The target was a NUDIX hydrolase from Burkholderiales.

Target sequence: MAIETPQGLLKLISYVGVRRAGRLLIVRYDTPPNPDKPGWWIPAPEAAYGEDPLEVAARELSRLGYDDVMPRVVDVESFPVGERNWHVVVHCLAEVHADPQPGAGIAQWRWCSEAELPEAAEFAHKRWEQALARRLIRFGAA

Starting minibinder sequence: SPFDDDTPEGKERKKRRLQAFEIIVDMARQWPKLSPGAQKLLRILLRIAPGLQGYPPVAEAAERAGIDPDQ

Modelled complex:
Amino acid sequence: MAIETPQGLLKLISYVGVRRAGRLLIVRYDTPPNPDKPGWWIPAPEAAYGEDPLEVAARELSRLGYDDVMPRVVDVESFPVGERNWHVVVHCLAEVHADPQPGAGIAQWRWCSEAELPEAAEFAHKRWEQALARRLIRFGAA
Amino acid sequence: SPFDDDTPEGKERKKRRLQAFEIIVDMARQWPKLSPGAQKLLRILLRIAPGLQGYPPVAEAAERAGIDPDQ
């Protein structure tokens, strides 16, 4: 649900990087959350009014079968959407040690290393999402 | 990573991060006029957004408004 701010209507979205041994989880939905955005997704739940983006990320992790995993925030970005709307996206990352057990609605899921990531065109959010996936894989790696 | 800042993708990410920071600055500067929901959102963003503590316009605006980002 959008939040009224001086800049206009704002949507807050948590991108939830789920990482296991240097590989990131990407999913395909049976019905994409946005019908104009088919393809591979990093899970990206929208925050409701007053929700903390980390709580949103933790709830998404629970829906994937990870109940005791603590996400952390690794970056924040903003996009204008039309003249009076903004998306603020919070990039979250969680380390996991098992395959997901997703609920209904996820048609496929994969673990991808940087070299295994699909081409940008196959991501729902194209080059931006592929670049985010790459950054999430690399975050904190020495 | 240097490549994140110097590549086309890294430069665009830095730009979008700064856009998020400027939204936060604008909200903080208008703190008394924000709805309760917008105030709660601002407190959350001030607490969680990486690098925001090192962005002087945010720190200055939050201090002027009396906002404690560590609440």
């Amino acid at each position: 649900m959008a939040i009224e701010t001086p800049q206009g209507l704002l949507k807050l979205i948590s991108y939830v990087g789920v990482r296991r041994a240097g590989r990131l989880l990407i999913v395909r939905y049976d019905t994409p959350p946005n019908p104009d955005k088919p393809g591979w997704w990093i899970p990206a739940p929208e925050a409701a009014y007053g929700e903390d983006p980390l709580e949103v990320a933790a709830r998404e992790l629970s829906r994937l079968g990870y109940d005791d995993v603590m996400p952390r925030v690794v970056d924040v970005e903003s996009f204008p959407v039309g003249e009076r709307n903004w998306h603020v996206v919070v990039h979250c990352l969680a380390e996991v040690h098992a395959d997901p057990q997703p609920g209904a609605g996820i048609a496929q899921w994969r673990w991808c290393s940087e070299a295994e990531l699909p081409e940008a065109a196959e991501f729902a959010h194209k080059r931006w999402e592929q670049a985010l996936a790459r950054r999430l894989i690399r975050f904190g790696a020495a | 990573s240097p490549f994140d800042d110097d590549t086309p993708e890294g430069k665009e990410r830095k730009k979008r991060r700064l856009q998020a920071f400027e939204i936060i600055v604008d909200m903080a500067r208008q703190w008394p006029k924000l709805s309760p929901g917008a105030q709660k959102l601002l407190r959350i963003l001030l607490r969680i957004a990486p690098g925001l503590q090192g962005y002087p316009p945010v720190a200055e605006a939050a201090e002027r408004a009396g906002i404690d980002p560590d609440q």

All structures and outcomes below were computed, by predicting each complex and assessing its interface, and none was measured.

## Round 1: W31F

In silico, the W31F variant's affinity was on par with that of the starting design, which remained the incumbent. Position 31, in binder helix 1, made no persistent contact with the target as either tryptophan or phenylalanine, which probably explained why the smaller ring was tolerated.

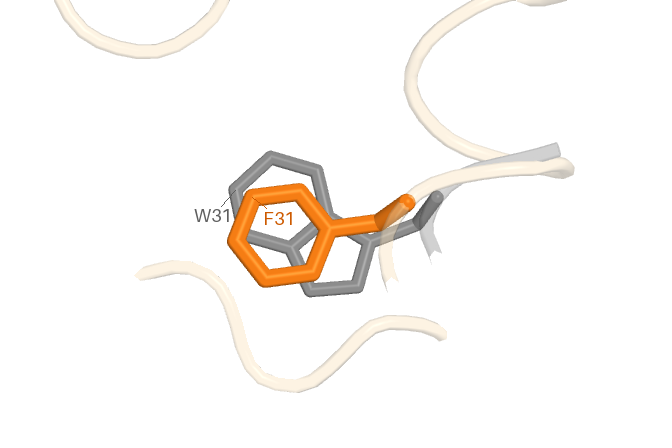
W31F, with no target residue near enough to draw; close-ups show the old side chain in gray, the new one in orange and target residues in blue. Throughout, dashed lines are the polar contacts of just the one model drawn; the text counts only contacts that most of the models share.

## Round 2: Q19R, F21T and D26Y

The Q19R/F21T/D26Y variant was predicted to bind more weakly than the incumbent. Before these helix 1 edits, binder Q19 had grazed target S78, P80 and W86, binder F21 had grazed target V76, and binder D26 had rested against target Q7. The variant could not be placed reliably on the target, so the decline could not be traced to any one edit.

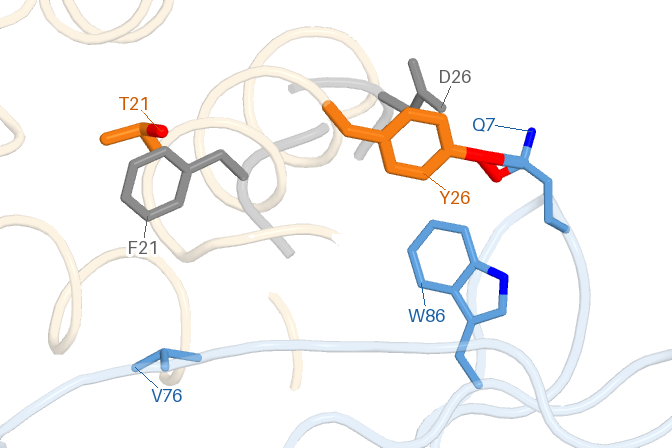
D26Y and F21T, with target Q7, V76 and W86.

## Round 3: I44V

Variant I44V behaved in the model as a binder equivalent to the incumbent. Valine, although shorter by a carbon, preserved this helix 2 position's packing against target D52 and P53. Binder A49 lost contact with target V76 at no apparent cost. I44 was retained.

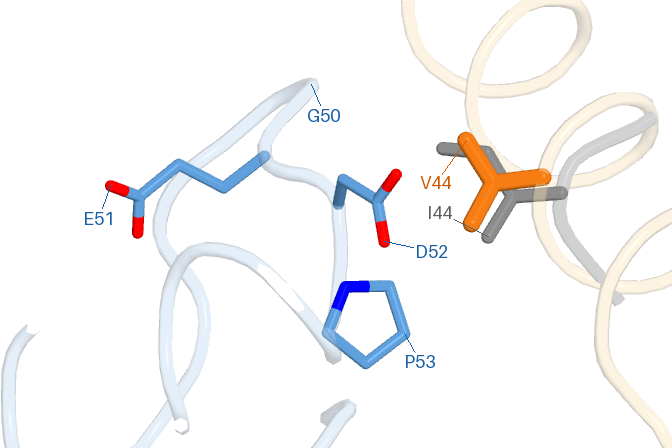
I44V, with target G50, E51, D52 and P53.

## Round 4: I23L

Our calculations indicated that I23L favored complex formation with the target, and the variant became the incumbent. In helix 1, isoleucine had packed against target Q7 and W86, whereas leucine met target Q7 and L10. Binder Q19 gained packing and a hydrogen bond to the backbone at target S78, and binder D26 gained a backbone hydrogen bond to target Q7. Binder R17 was no longer near the like charge of target R135, while binder M27 lost contact with target T5.

Leucine branches farther from the backbone than isoleucine, a shape that may have let it reach the nonpolar target L10 and seat the helix better.

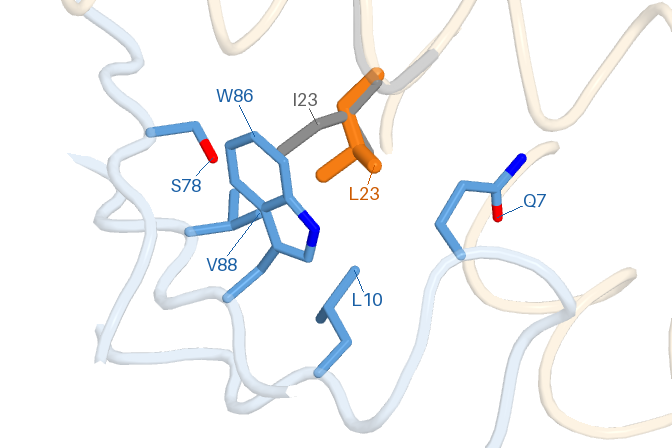
I23L, with target Q7, L10, S78, W86 and V88.

## Round 5: F3L

The computed affinity of the F3L variant matched the incumbent's, and the edit was not kept. In the binder's N-terminal loop, F3 had lain against target A131 and R134, whereas leucine only brushed target R138. The aromatic packing therefore seemed to contribute little.

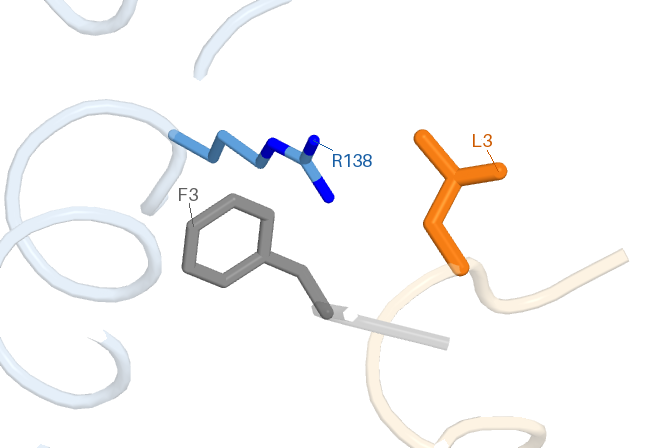
F3L, with target R138 and the old binder laid onto the new pose.

## Round 6: F3E

The F3E variant and the incumbent were predicted to bind about equally. Glutamate gave up the packing against target A131 and R134 without finding a lasting partner, and binder I48 lost contact with target V90. An acidic side chain thus gained nothing from the arginines on that target helix, and F3 stayed.

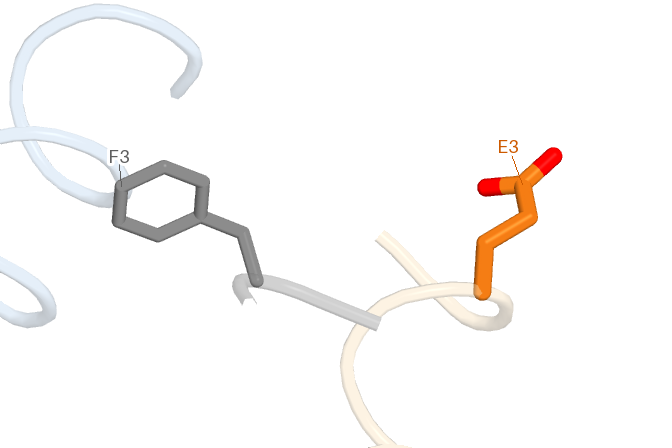
F3E, with the old binder laid onto the new pose and no target residue near enough to draw.

## Round 7: G37L

Variant G37L was modelled as a binder comparable to the incumbent and was not adopted. In helix 2, glycine had made a backbone hydrogen bond to target Y49, while leucine instead packed against target I3 and Y49. The added nonpolar contact may have roughly offset the lost bond.

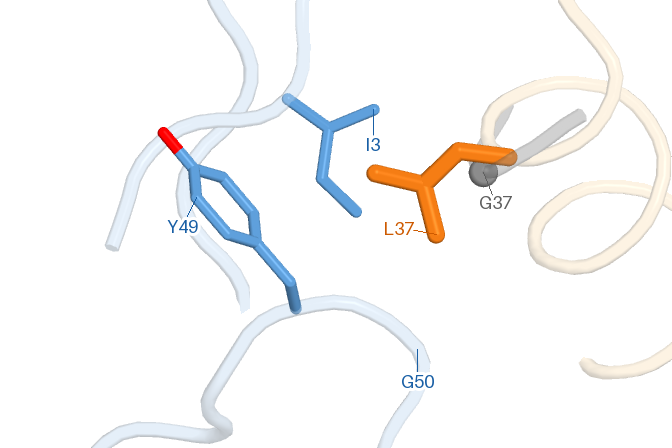
G37L, with target I3, Y49 and G50.

## Round 8: F3Q, Q19Y and P36F

Our calculations indicated that F3Q, Q19Y and P36F together strongly disfavored complex formation. Binder Q3 lost the loop's packing against target A131 and R134. Binder Y19 lay against target S78 and P80 but lacked glutamine's hydrogen bond to the S78 backbone. Position 36, in helix 2, still only skimmed target Y49, and binder P50 lost contact with target V73 and D75.

Since position 3 had tolerated other changes, the missing hydrogen bond was a plausible contributor, although no edit was isolated.

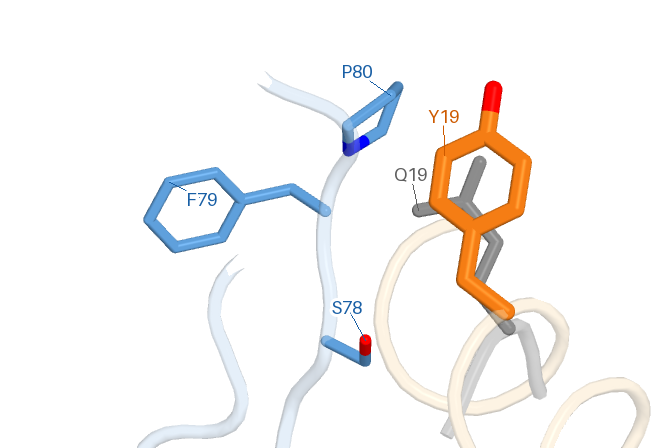
Q19Y, with target S78, F79 and P80.

## Round 9: F3L, T7S and W31Y

In silico, the F3L/T7S/W31Y variant's affinity was level with the incumbent's, and none of the edits was kept. Position 3 shifted its packing from target A131 and R134 to R135 and R138. Loop position 7 and helix 1 position 31 had no stable target contact before or after. Binder D26 lost its backbone hydrogen bond to target Q7, suggesting that this bond was dispensable.

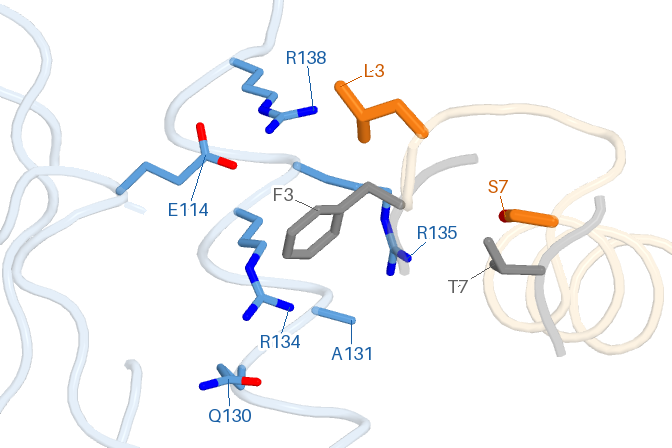
F3L and T7S, with target residues including A131, R134, R135 and R138.

## Round 10: Q19F, L23F and L41F

Set against the incumbent, the Q19F/L23F/L41F variant was predicted to bind far more weakly. Binder Q19 had hydrogen-bonded to the target S78 backbone, binder L23 had met target Q7 and L10, and L41 in binder helix 2 had packed against target I3, L10 and L12. No dependable binding mode emerged for the variant. Phenylalanine cannot supply glutamine's side-chain hydrogen bond, and the rings may have crowded a surface that fitted leucine, but these effects could not be separated.

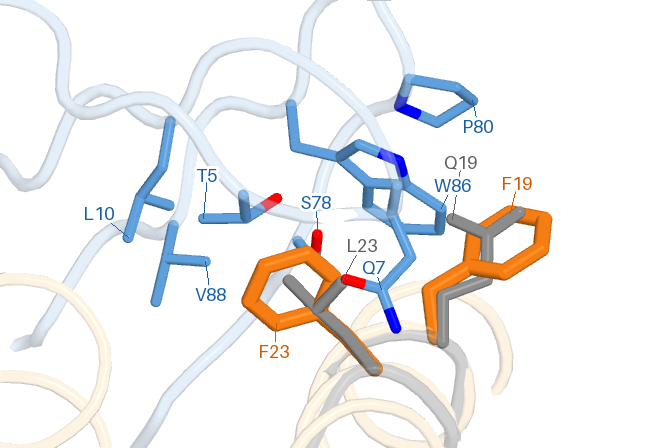
L23F and Q19F, with target residues including Q7, L10, S78, P80 and W86.

## Round 11: L23A

Variant L23A behaved in the model as a compromised binder. Alanine packed against target Q7 and W86 and made a backbone hydrogen bond to Q7, but did not reach target L10. Binder Q19 lost its bond and packing with target S78, and binder D26 lost its bond to target Q7. This undid much of what I23L had brought, supporting the inference that leucine's reach helped position helix 1.

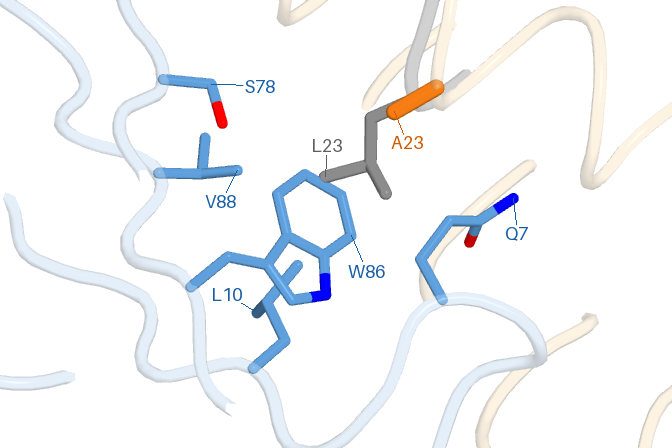
L23A, with target Q7, L10, S78, W86 and V88.

## Round 12: F3D, A20K and Q30F

By our calculations, the combination of F3D, A20K and Q30F heavily disfavored complex formation. In the incumbent, F3 had touched target A131 and R134, while in helix 1 A20 had sat against target V76, E77 and S78, and Q30 against target P6. The variant's placement was too uncertain to assign contacts. Lysine may not have fitted where alanine closely approached the target strand, even with acidic E77 at hand, though the other edits could have contributed.

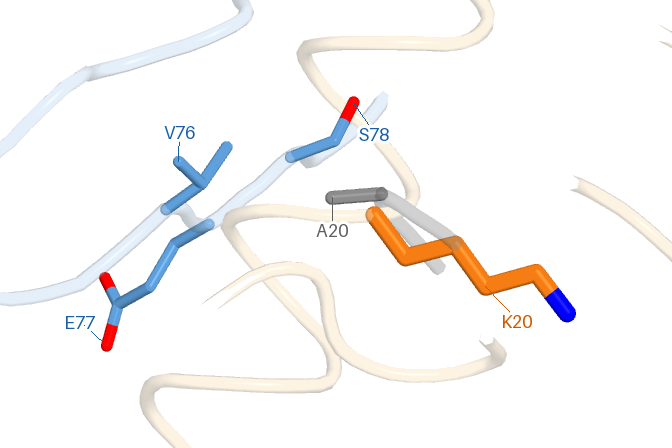
A20K, with target V76, E77 and S78 and the variant laid onto the earlier design's pose.

## Round 13: R17G

The R17G variant's computed affinity declined sharply relative to the incumbent. R17, in binder helix 1, had formed a salt bridge with target D75, and with glycine the binder had no well-defined position on the target. Loss of the charge pair was a likely cause, although glycine's flexibility could also have destabilized the helix.

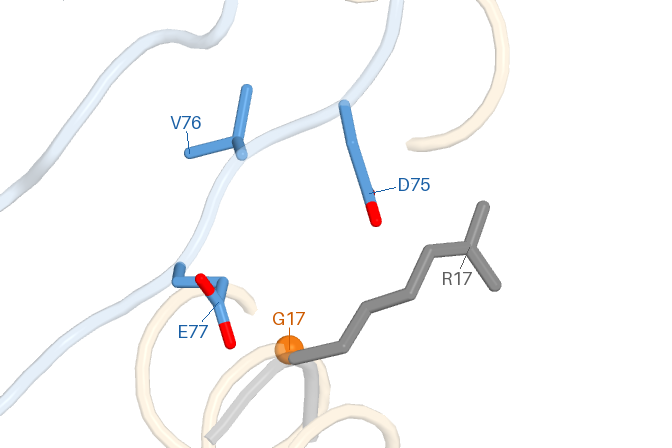
R17G, with target D75, V76 and E77.

## Round 14: K40E, L45V and A49N

The K40E/L45V/A49N variant was expected to bind much more weakly than the incumbent. In binder helix 2, K40 had packed against target G50 and hydrogen-bonded to its backbone, binder L45 had lightly touched target L12 and V88, and binder A49 had rested on target V76. The variant yielded no trustworthy arrangement of the complex.

Glutamate cannot donate lysine's hydrogen bond and might have been repelled by target E51 and D52, while valine and asparagine suit helices less well than the residues they replaced. Any of these could have mattered.

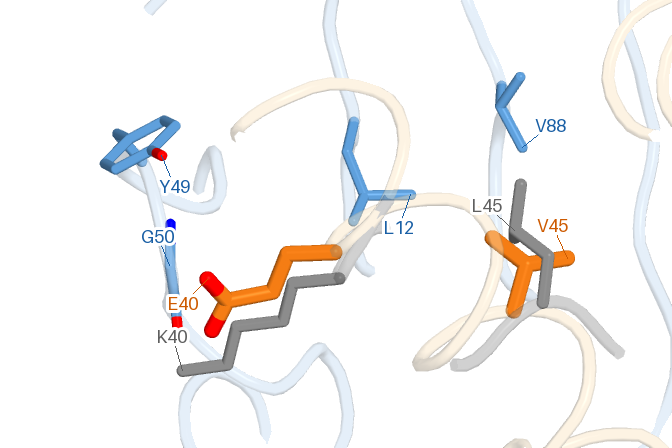
K40E and L45V, with target L12, Y49, G50 and V88.

## Round 15: K33L

Variant K33L behaved computationally as the incumbent's equal and was not carried forward. At the end of helix 1, lysine and leucine alike made only glancing contact with target P6, apparently leaving little to gain from a nonpolar side chain. Elsewhere, binder F3 picked up target F139, and binder D26 lost its backbone hydrogen bond to target Q7.

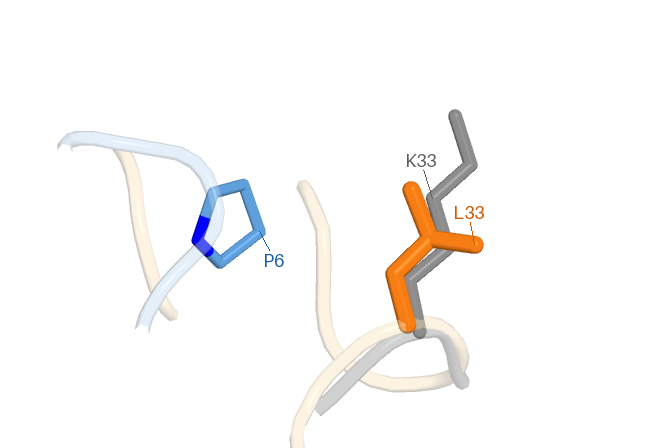
K33L, with target P6.

## Round 16: F3L, K40R and P50K

Our calculations indicated that F3L, K40R and P50K together strongly favored complex formation, and the variant became the incumbent. Binder L3 packed against target R138 instead of A131 and R134. Binder R40 stayed against target G50 but lacked lysine's hydrogen bond. In helix 2, P50 had contacted target V73, V74 and D75, whereas K50 had no lasting partner and binder loop residue L52 took up V74 and D75. Binder M27 regained target T5, binder A49 lost target V76, and binder D26 lost its bond to target Q7.

Replacing the rigid proline may have let binder L52 settle onto the target strand. F3L alone had been neutral, which pointed toward the other edits or the combination, but neither K40R nor P50K was tested singly.

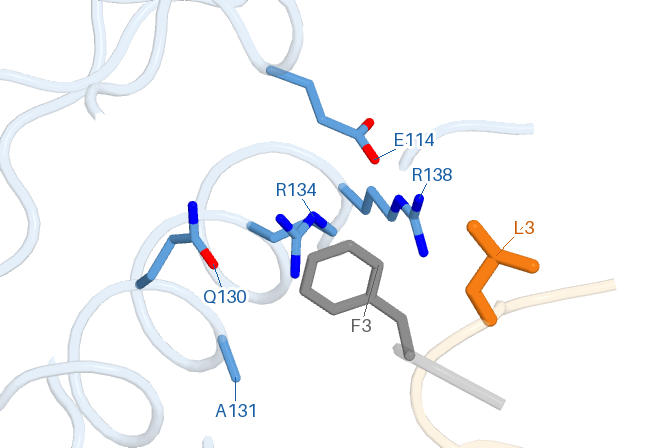
F3L, with target E114, Q130, A131, R134 and R138.

## Round 17: K14R, E22K and P32G

In silico, the K14R/E22K/P32G variant's affinity was similar to the incumbent's, and the edits were not kept. None of these helix 1 positions engaged the target consistently before or after. Binder A20 gained a backbone hydrogen bond to target S78 and binder L23 added packing against target W86, without evident benefit.

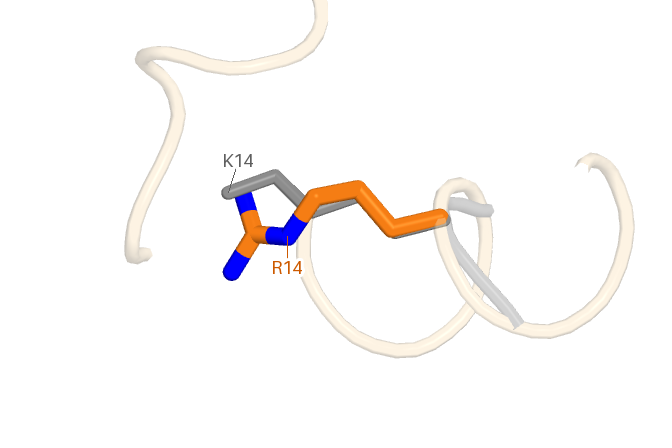
K14R, with no target residue near enough to draw.

## Final design and target preferences

The best design came from round 16, carried F3L, I23L, K40R and P50K, and was predicted to bind far better than the start, with a confidently modelled interface.

Final sequence: SPLDDDTPEGKERKKRRLQAFELIVDMARQWPKLSPGAQRLLRILLRIAKGLQGYPPVAEAAERAGIDPDQ

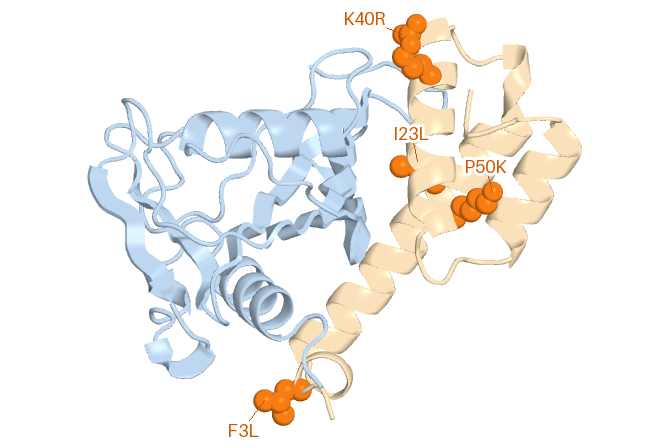
The final complex, with the target in pale blue, the binder in pale orange and the side chains changed by F3L, I23L, K40R and P50K as orange spheres.

The predictions favored a binder that covered the target strand from V73 to F79 with both basic and nonpolar side chains. Binder R13 and R16 paired with target E77, and binder R17, the only one of these tested, with target D75. Beside them, the binder placed a small A20 against the strand, a hydrogen-bonding Q19 at the target S78 backbone, and nonpolar F21 and L52 on target V76, with L52 extending to V73.

Toward the target's N-terminus, the predictions favored medium-sized aliphatic side chains. Leucine at binder position 23 outperformed isoleucine and alanine, and shared target L10 with binder L41. Along helix 2, the preferred binder held a basic residue at 40 against target G50, R47 against target D52, and aliphatic residues at 44 and 48 against target P53. Its large gain came with R40 and K50 introduced together, alongside L3.

The predictions argued against glycine at binder position 17 and alanine at 23. Less certainly, because these edits came in groups, they also argued against aromatic rings at 19, 23 and 41, a long side chain at 20 and an acid at 40. Single substitutions at binder positions 3, 31, 33, 37 and 44 left predicted binding essentially unchanged.